Client: What is the target, and where does the binder sit?

Consultant: It is a bacterial acyl carrier protein, which shuttles growing fatty acid chains between enzymes. The site runs mainly from its Asp33 to Ala57, where hydrophobic Leu35, Val38 and Met42 lie among acidic residues.

Client: Here is the target sequence: MLEQVIEIISDELNLDKEQIKKESRLREDLGVDSLDVVELVMRLEETFNVSVADDAAQKLETVGDIVDYLATLKA

And the starting design, a 94-residue minibinder: SRPVRIIEALIRLWREESAFLIREYKEAAGALGGKDPELKQRLYDEAVDAVIAREWALRRAIEALPSEEDRKELMRKAAEAFRAVARELRRLQQ

In silico complex, binder last:
């Protein structure tokens, strides 16, 4: 799942996959802005066939937070 | 169905409102020129915030639909609309 999430972030944000780590902060380390967050959430929902609520999206700070959250939805 | 048609109308309305906000920002920013870059940035941030807040409202309405097929189709349409508006907003900073 982590590798899939890294691929999605890389493709959506046009970033080198080597720049993206589980610990990477979306805003501070990867330069993700508010528009990027919404687009990323949309891509994650489509890929994993899940629904991400507004309040949950606001809590996603790192790449690892995304992976952990998706794991709770697919359990 | 009636609920699906209402949401499709809301997506179109959201697109029209977003286009209006973008035009208003362009006019205000043009009037400022290179003056007061802090105000210019704040106006941009407000426009972005408004667009995003309306997008989340649309998504909540879509998620209330009972049909999974309808939810997925309308989410796709809303995403396409959002991406188009986001591209327009990003051009304003170039």
């Amino acid at each position: 799942m982590l590798e899939q999430v890294i691929e999605i972030i890389s493709d959506e944000l046009n970033l080198d996959k080597e720049q993206i780590k589980k610990e990477s902060r979306l805003r501070e380390d990867l330069g993700v802005d508010s528009l990027d967050v919404v687009e990323l959430v949309m891509r994650l929902e489509e890929t994993f066939n899940v629904s991400v609520a507004d309040d949950a999206a606001q809590k996603l700070e790192t790449v690892g937070d995304i992976v952990d959250y998706l794991a709770t939805l697919k359990a | 169905s009636r609920p699906v048609r209402i949401i499709e109308a809301l997506i179109r309305l959201w697109r029209e409102e977003s286009a209006f906000l973008i035009r208003e920002y362009k006019e205000a920013a043009g009037a400022l020129g290179g003056k007061d870059p802090e105000l210019k940035q704040r106006l941009y941030d407000e426009a972005v915030d408004a667009v995003i807040a309306r997008e989340w409202a649309l998504r909540r309405a879509i998620e209330a639909l009972p049909s999974e097929e309808d939810r997925k189709e309308l989410m796709r349409k809303a995403a396409e609309a959002f991406r188009a508006v986001a591209r327009e907003l990003r051009r304003l900073q170039q």

Consultant: Its helices 2 and 3 face the site. Every structure and binding effect here comes from computation, with no experiment behind it. Mutations are always in the binder, and each candidate is compared with the baseline, the best design so far.

Client: What do R59E and L89E do?

Consultant: They are predicted to be severely damaging, leaving no reliable pose. Arg59 on helix 2 forms a salt bridge with target Glu45, and Leu89 on helix 3 rests on target Leu35. Glutamates would plausibly repel the former and suit the latter poorly.

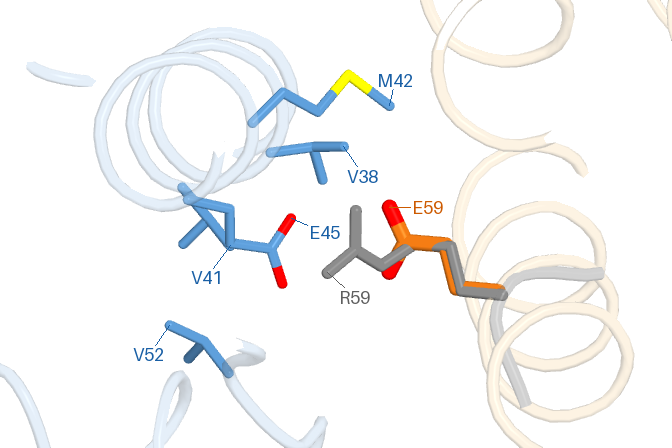
R59E overlaid on the earlier pose near Glu45 and Val52, with the old side chain gray, the new one orange and target residues blue. Dashes in these pictures mark polar contacts in a single prediction; a bond that most other predictions lack is treated as absent in the text.

Client: What about A9G, E63N and K72Q?

Consultant: This candidate outperforms in silico and becomes the baseline. Asn63 keeps the glutamate's hydrogen bond to target Ser51, while Gln72 on helix 3 bonds to target Asn49, which lysine only grazes. Position 9 makes no lasting contact. Removing a negative charge near target Glu45 may help, though no mutation is tested alone.

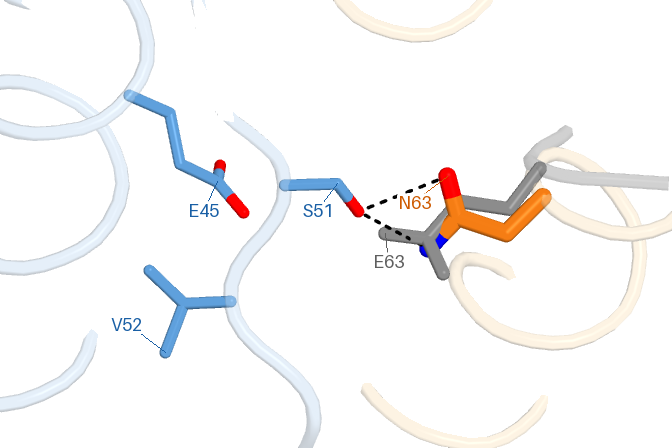
E63N beside target Glu45, Ser51 and Val52.

Client: And W14F with E55A?

Consultant: The pair is predicted to bind better and is carried forward. Position 14 on helix 1 is away from the interface, and position 55 only brushes target Val38 and Met42, before and after. Binder Trp56 gains packing on target Val38 and Val41 while leaving Ala53, so the smaller alanine may let helix 2 settle differently.

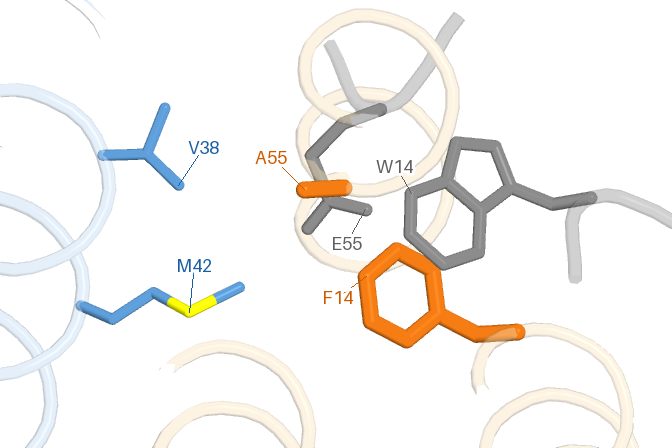
E55A and W14F, with target Val38 and Met42.

Client: How do R59W and A78Q fare?

Consultant: They underperform badly in silico. Tryptophan still covers target Val41 and Met42 and bonds to Glu45, but gives up arginine's salt bridges and its bond to the Val52 backbone. Gln78 loses alanine's faint touch on target Met42. Binder Asn63, Glu68 and Gln72 also lose contacts, suggesting that the bulky ring displaces that end of the interface.

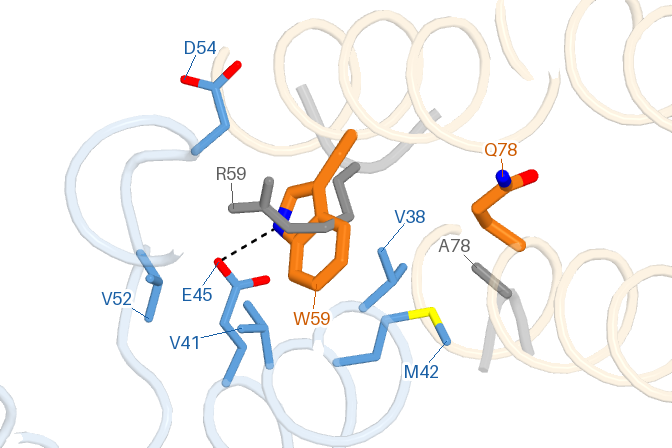
R59W and A78Q, with target Val41, Met42, Glu45 and Asp54.

Client: What happens with A55R and R71H?

Consultant: They are predicted to destabilize the complex greatly. Arg55 reaches target Val38 and Met42, but binder Arg59 loses its hold on target Val41, Met42 and Asp54, perhaps through crowding. His71 drops a marginal contact with target Ser51.

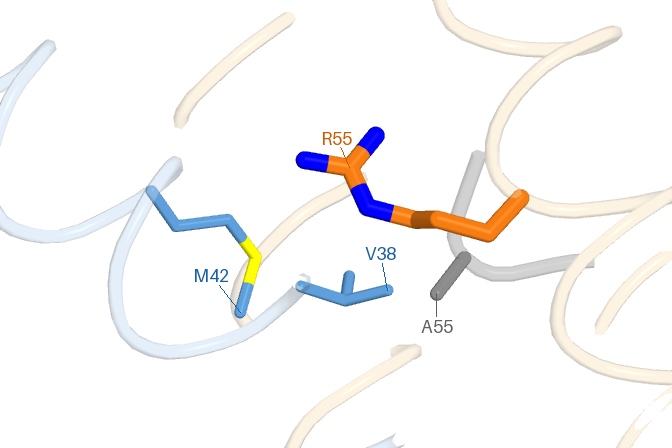
A55R beside target Val38 and Met42.

Client: What of E8L, N63E and Q72K?

Consultant: Predicted binding is worse. Glu63 keeps the bond to target Ser51 but sets a like charge beside Glu45, where asparagine makes a hydrogen bond. Lys72 loses glutamine's contacts with target Asn49 and the Glu46 backbone. With position 8 off the interface, this supports neutral polar groups at 63 and 72.

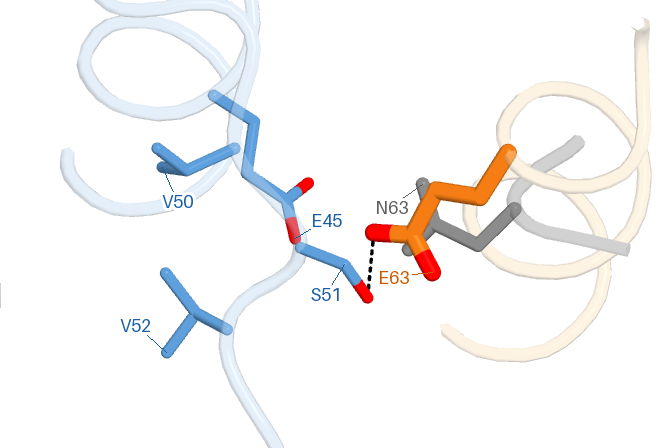
N63E near target Glu45 and Ser51.

Client: And Y44G with N63H?

Consultant: Both are predicted to be tolerated, and the baseline stays. His63 still bonds to target Glu45 and lies against Ser51, though without bonding to it. Histidine can apparently stand in as a hydrogen bond donor. Position 44 has no steady contact either way.

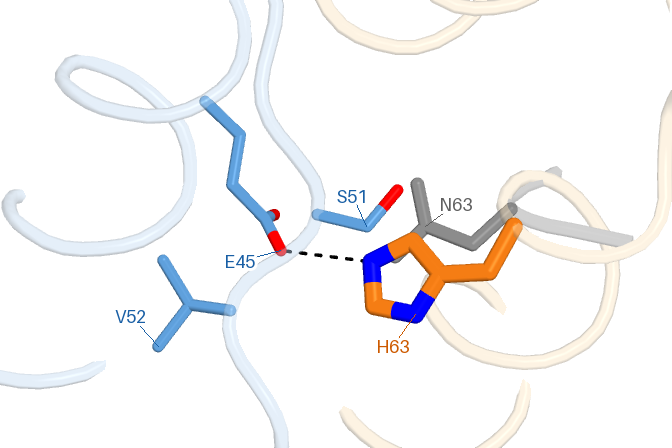
N63H near target Glu45 and Ser51.

Client: What do F82A and R83K do?

Consultant: They make little difference in silico. Phe82 on helix 3 spans target Leu35, Val38, Glu39 and Met42, whereas alanine reaches only Met42. Lys83, like arginine, just skims target Glu12 and Glu39. The contacts do not explain why losing the ring costs so little.

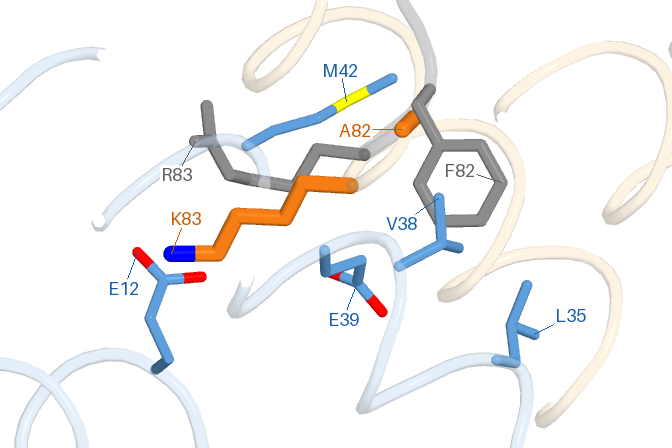
F82A and R83K, with target Glu12, Leu35, Val38, Glu39 and Met42.

Client: How about N63L and Q72K?

Consultant: This candidate underperforms in silico. Leu63 touches target Glu45 and Ser51 but cannot hydrogen bond to them, and Lys72 rests on target Glu46 without glutamine's backbone bond. Packing seems a poor substitute here, although the lysine could account for the whole drop.

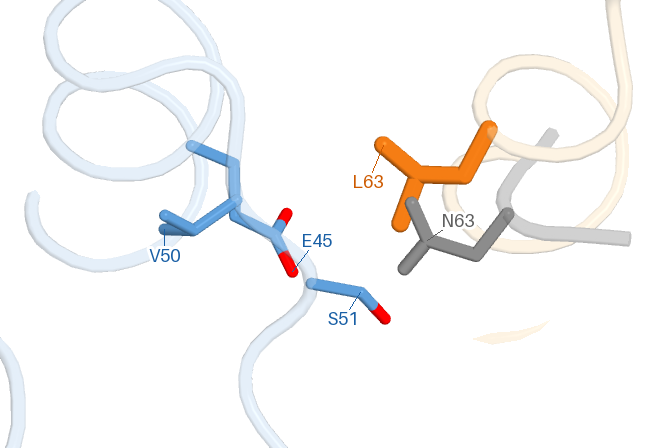
N63L beside target Glu45, Val50 and Ser51.

Client: And R60M with F82I?

Consultant: Together they are predicted to be damaging. Met60 on helix 2 cannot keep arginine's salt bridge to target Asp54, and binder Arg59 loses its own bridge there. Ile82 reaches only target Met42. Since alanine at 82 is tolerated with that same contact, the lost charge pairing is the likelier cause.

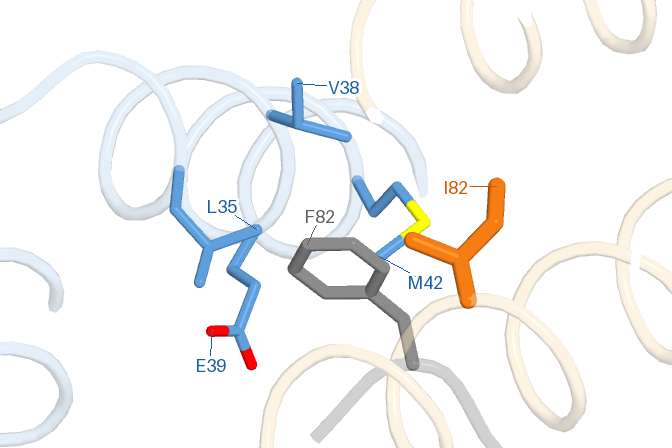
F82I near target Leu35, Val38, Glu39 and Met42.

Client: What about I52N and R59M?

Consultant: They are predicted to stabilize the complex, making this the new baseline. Asn52 on helix 2 trades isoleucine's packing on target Ser34 and Leu35 for a hydrogen bond to Ser34, still touching Val38. Met59 keeps only the contact with target Met42, so arginine's salt bridges appear dispensable here. Binder Trp56 regains target Ala53, and Arg83 pairs with target Glu39. Neither mutation can take sole credit.

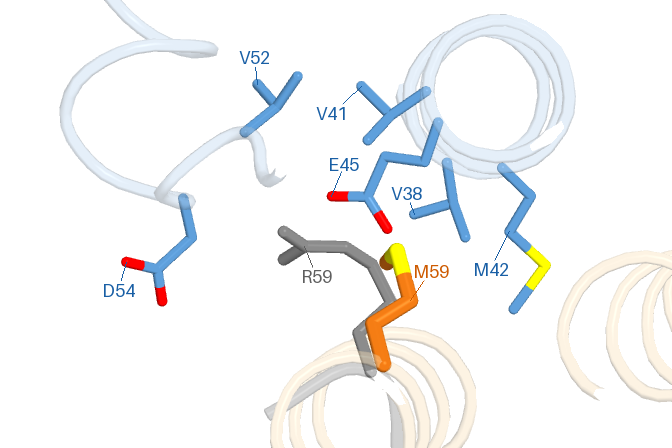
R59M among target Val41, Met42, Glu45 and Asp54.

Client: How do A78E and A79L fare?

Consultant: Predicted binding is about level, so neither is kept. On helix 3, Glu78 packs against target Met42, which alanine hardly reaches, and Leu79 extends from Met42 to target Arg43. There seems to be room here, but little reward for filling it.

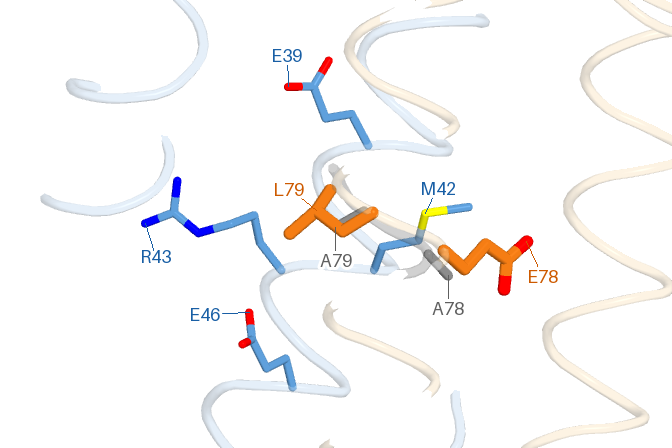
A79L and A78E, with target Met42, Arg43 and Glu46.

Client: What happens with W56N and N63H?

Consultant: The predicted damage is severe, and no dependable pose emerges. Trp56 covers target Val38, Val41, Ala53, Asp54 and Ala57, a largely nonpolar patch that a small amide cannot fill. Histidine at 63 is tolerated in an earlier candidate, which points to the missing tryptophan.

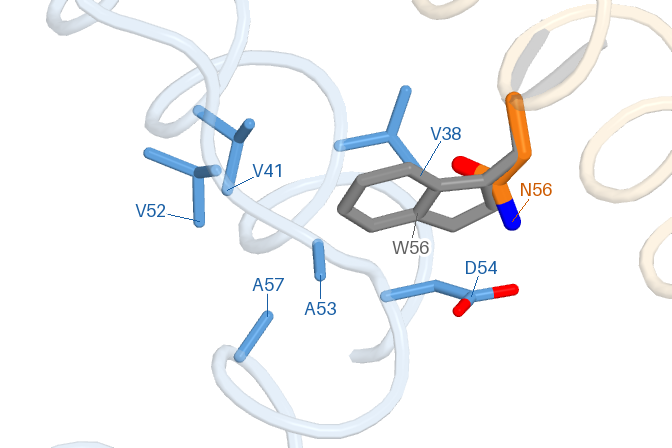
W56N overlaid on the earlier pose, with target Val38, Val41, Ala53, Asp54 and Ala57.

Client: And A55L with R90Y?

Consultant: The pair falls far below the baseline in silico. Tyr90 on helix 3 keeps contact with target Leu35 but replaces salt bridges to Asp33 and Asp36 with neutral hydrogen bonds. Leu55 presses on target Val38 and Met42, and binder Asn52 loses its bond to target Ser34. Lost charge, crowding or both could be responsible.

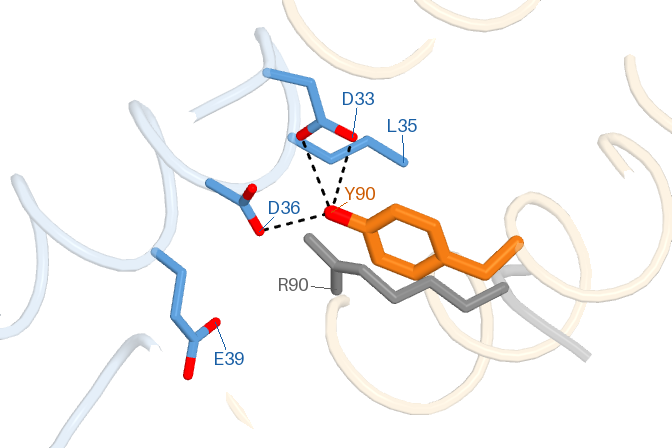
R90Y beside target Asp33, Leu35 and Asp36.

Client: What of N63Y and E68T?

Consultant: They are predicted to bind much worse, with no trustworthy pose. Tyrosine may be too large for Asn63's place by target Glu45 and Ser51, and threonine may be too short to keep Glu68's hydrogen bond to target Asn49.

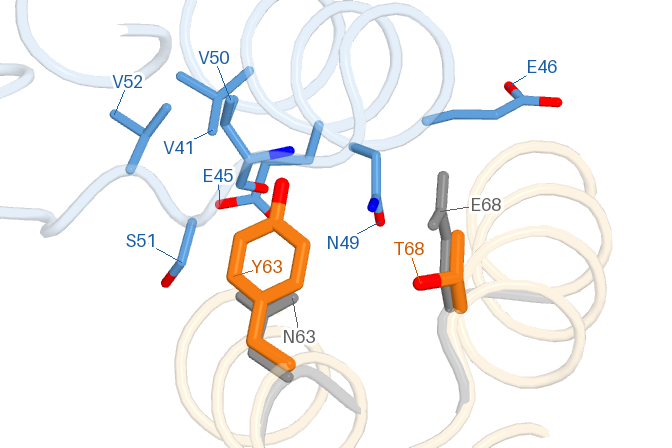
N63Y and E68T overlaid on the earlier pose, with target Glu45, Asn49 and Ser51.

Client: How about F82Y and R83H?

Consultant: They are predicted to be tolerated, without displacing the baseline. Tyr82 preserves the ring's packing and adds a bond to the backbone of target Leu35. His83 exchanges salt bridges with target Glu12 and Glu39 for a hydrogen bond to Glu39. Gains and losses may cancel.

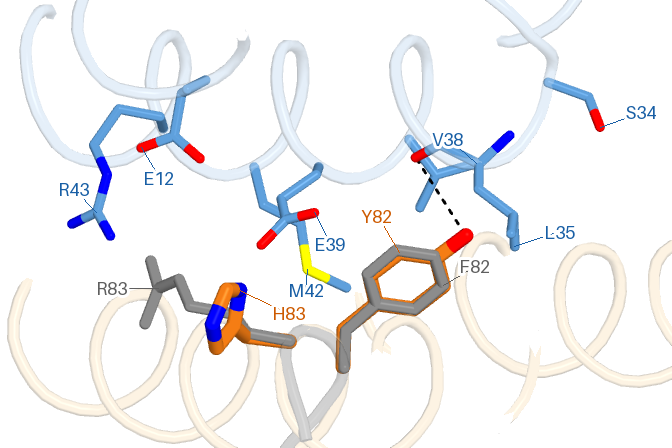
F82Y and R83H, with target Glu12, Leu35, Glu39 and Met42.

Client: What do W56F and M59L do?

Consultant: They are predicted to destabilize the complex. Phe56 retains target Val38 and Asp54 but loses Val41, Ala53 and Ala57. Leu59 meets target Met42 as methionine does, so the smaller ring is the more likely culprit.

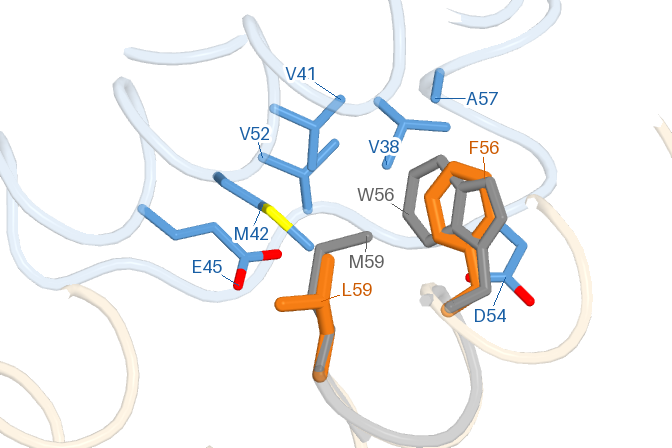
W56F and M59L, with target Val38, Val41, Met42, Asp54 and Ala57.

Client: And W56D, Q72S and R76K?

Consultant: This candidate underperforms drastically in silico, and its pose is uncertain. Aspartate removes the ring and would put negative charge near target Asp54. Ser72 is probably too short for glutamine's bond to the backbone of target Glu46, while Lys76 is a milder replacement for the arginine resting on that residue.

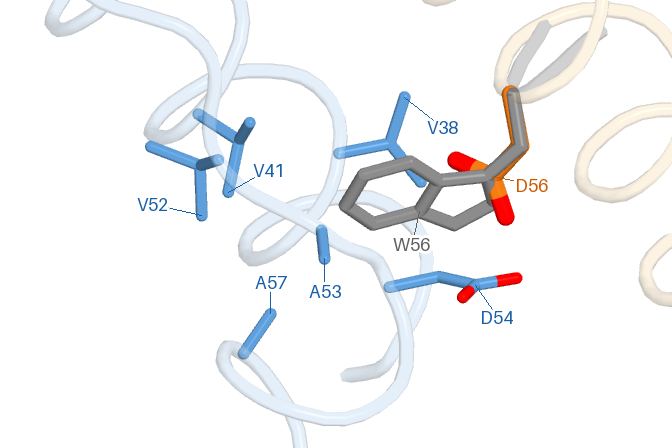
W56D overlaid on the earlier pose, with target Val38, Val41, Ala53 and Asp54.

Client: What about Q72K, R76E and A86Y?

Consultant: A large loss of binding is predicted, with no credible pose. Lys72 would likely forfeit glutamine's backbone bond, Glu76 would face the like charge of target Glu46, and tyrosine may not fit where Ala86 meets target Leu35. Their effects cannot be separated.

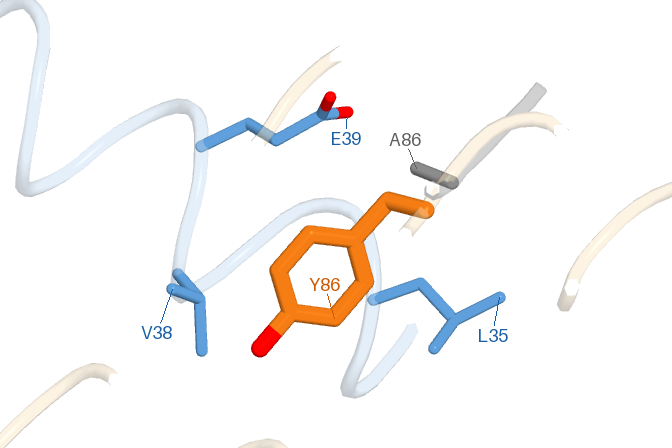
A86Y overlaid on the earlier pose, with target Leu35, Val38 and Glu39.

Client: Which design is best overall?

Consultant: The one carrying A9G, W14F, I52N, E55A, R59M, E63N and K72Q. It is predicted to bind far better than the start, with a confidently modelled interface. Its sequence is: SRPVRIIEGLIRLFREESAFLIREYKEAAGALGGKDPELKQRLYDEAVDAVNARAWALMRAINALPSEEDRQELMRKAAEAFRAVARELRRLQQ

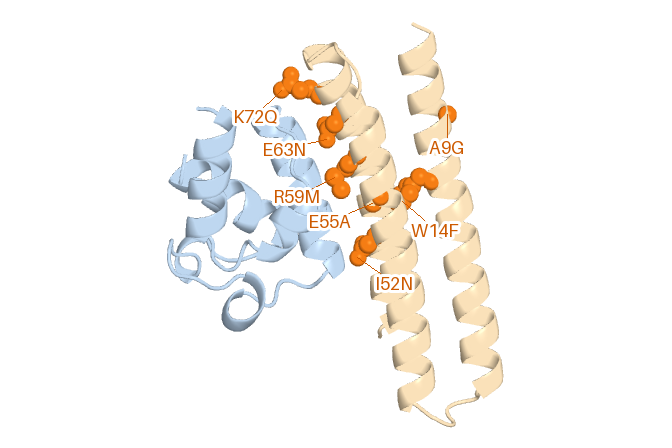
The final complex, with the target pale blue, the binder pale orange and side chains that differ from the start as orange spheres.

Client: So what does this target want from a binder?

Consultant: The predictions favor tryptophan at binder position 56, over the target's Val38, Val41 and Ala57, with a small residue at 55 and methionine at 59 against target Met42. Binder Val48, Ala86 and Leu89 give target Leu35 nonpolar cover, while 78, 79, 82 and 83 accept some variation.

Around that core, they favor neutral hydrogen bonders: Asn52 for target Ser34, Asn63 for target Glu45 and Ser51, and Gln72 for the backbone of target Glu46. Arginines at 60 and 90 appear to suit the target's aspartates.

They disfavor shrinking 56, enlarging 55, large rings at 59 or 63, lysine at 72, and acids facing target Glu45, Glu46 or Asp54. Because the mutations come in groups, each preference remains an inference.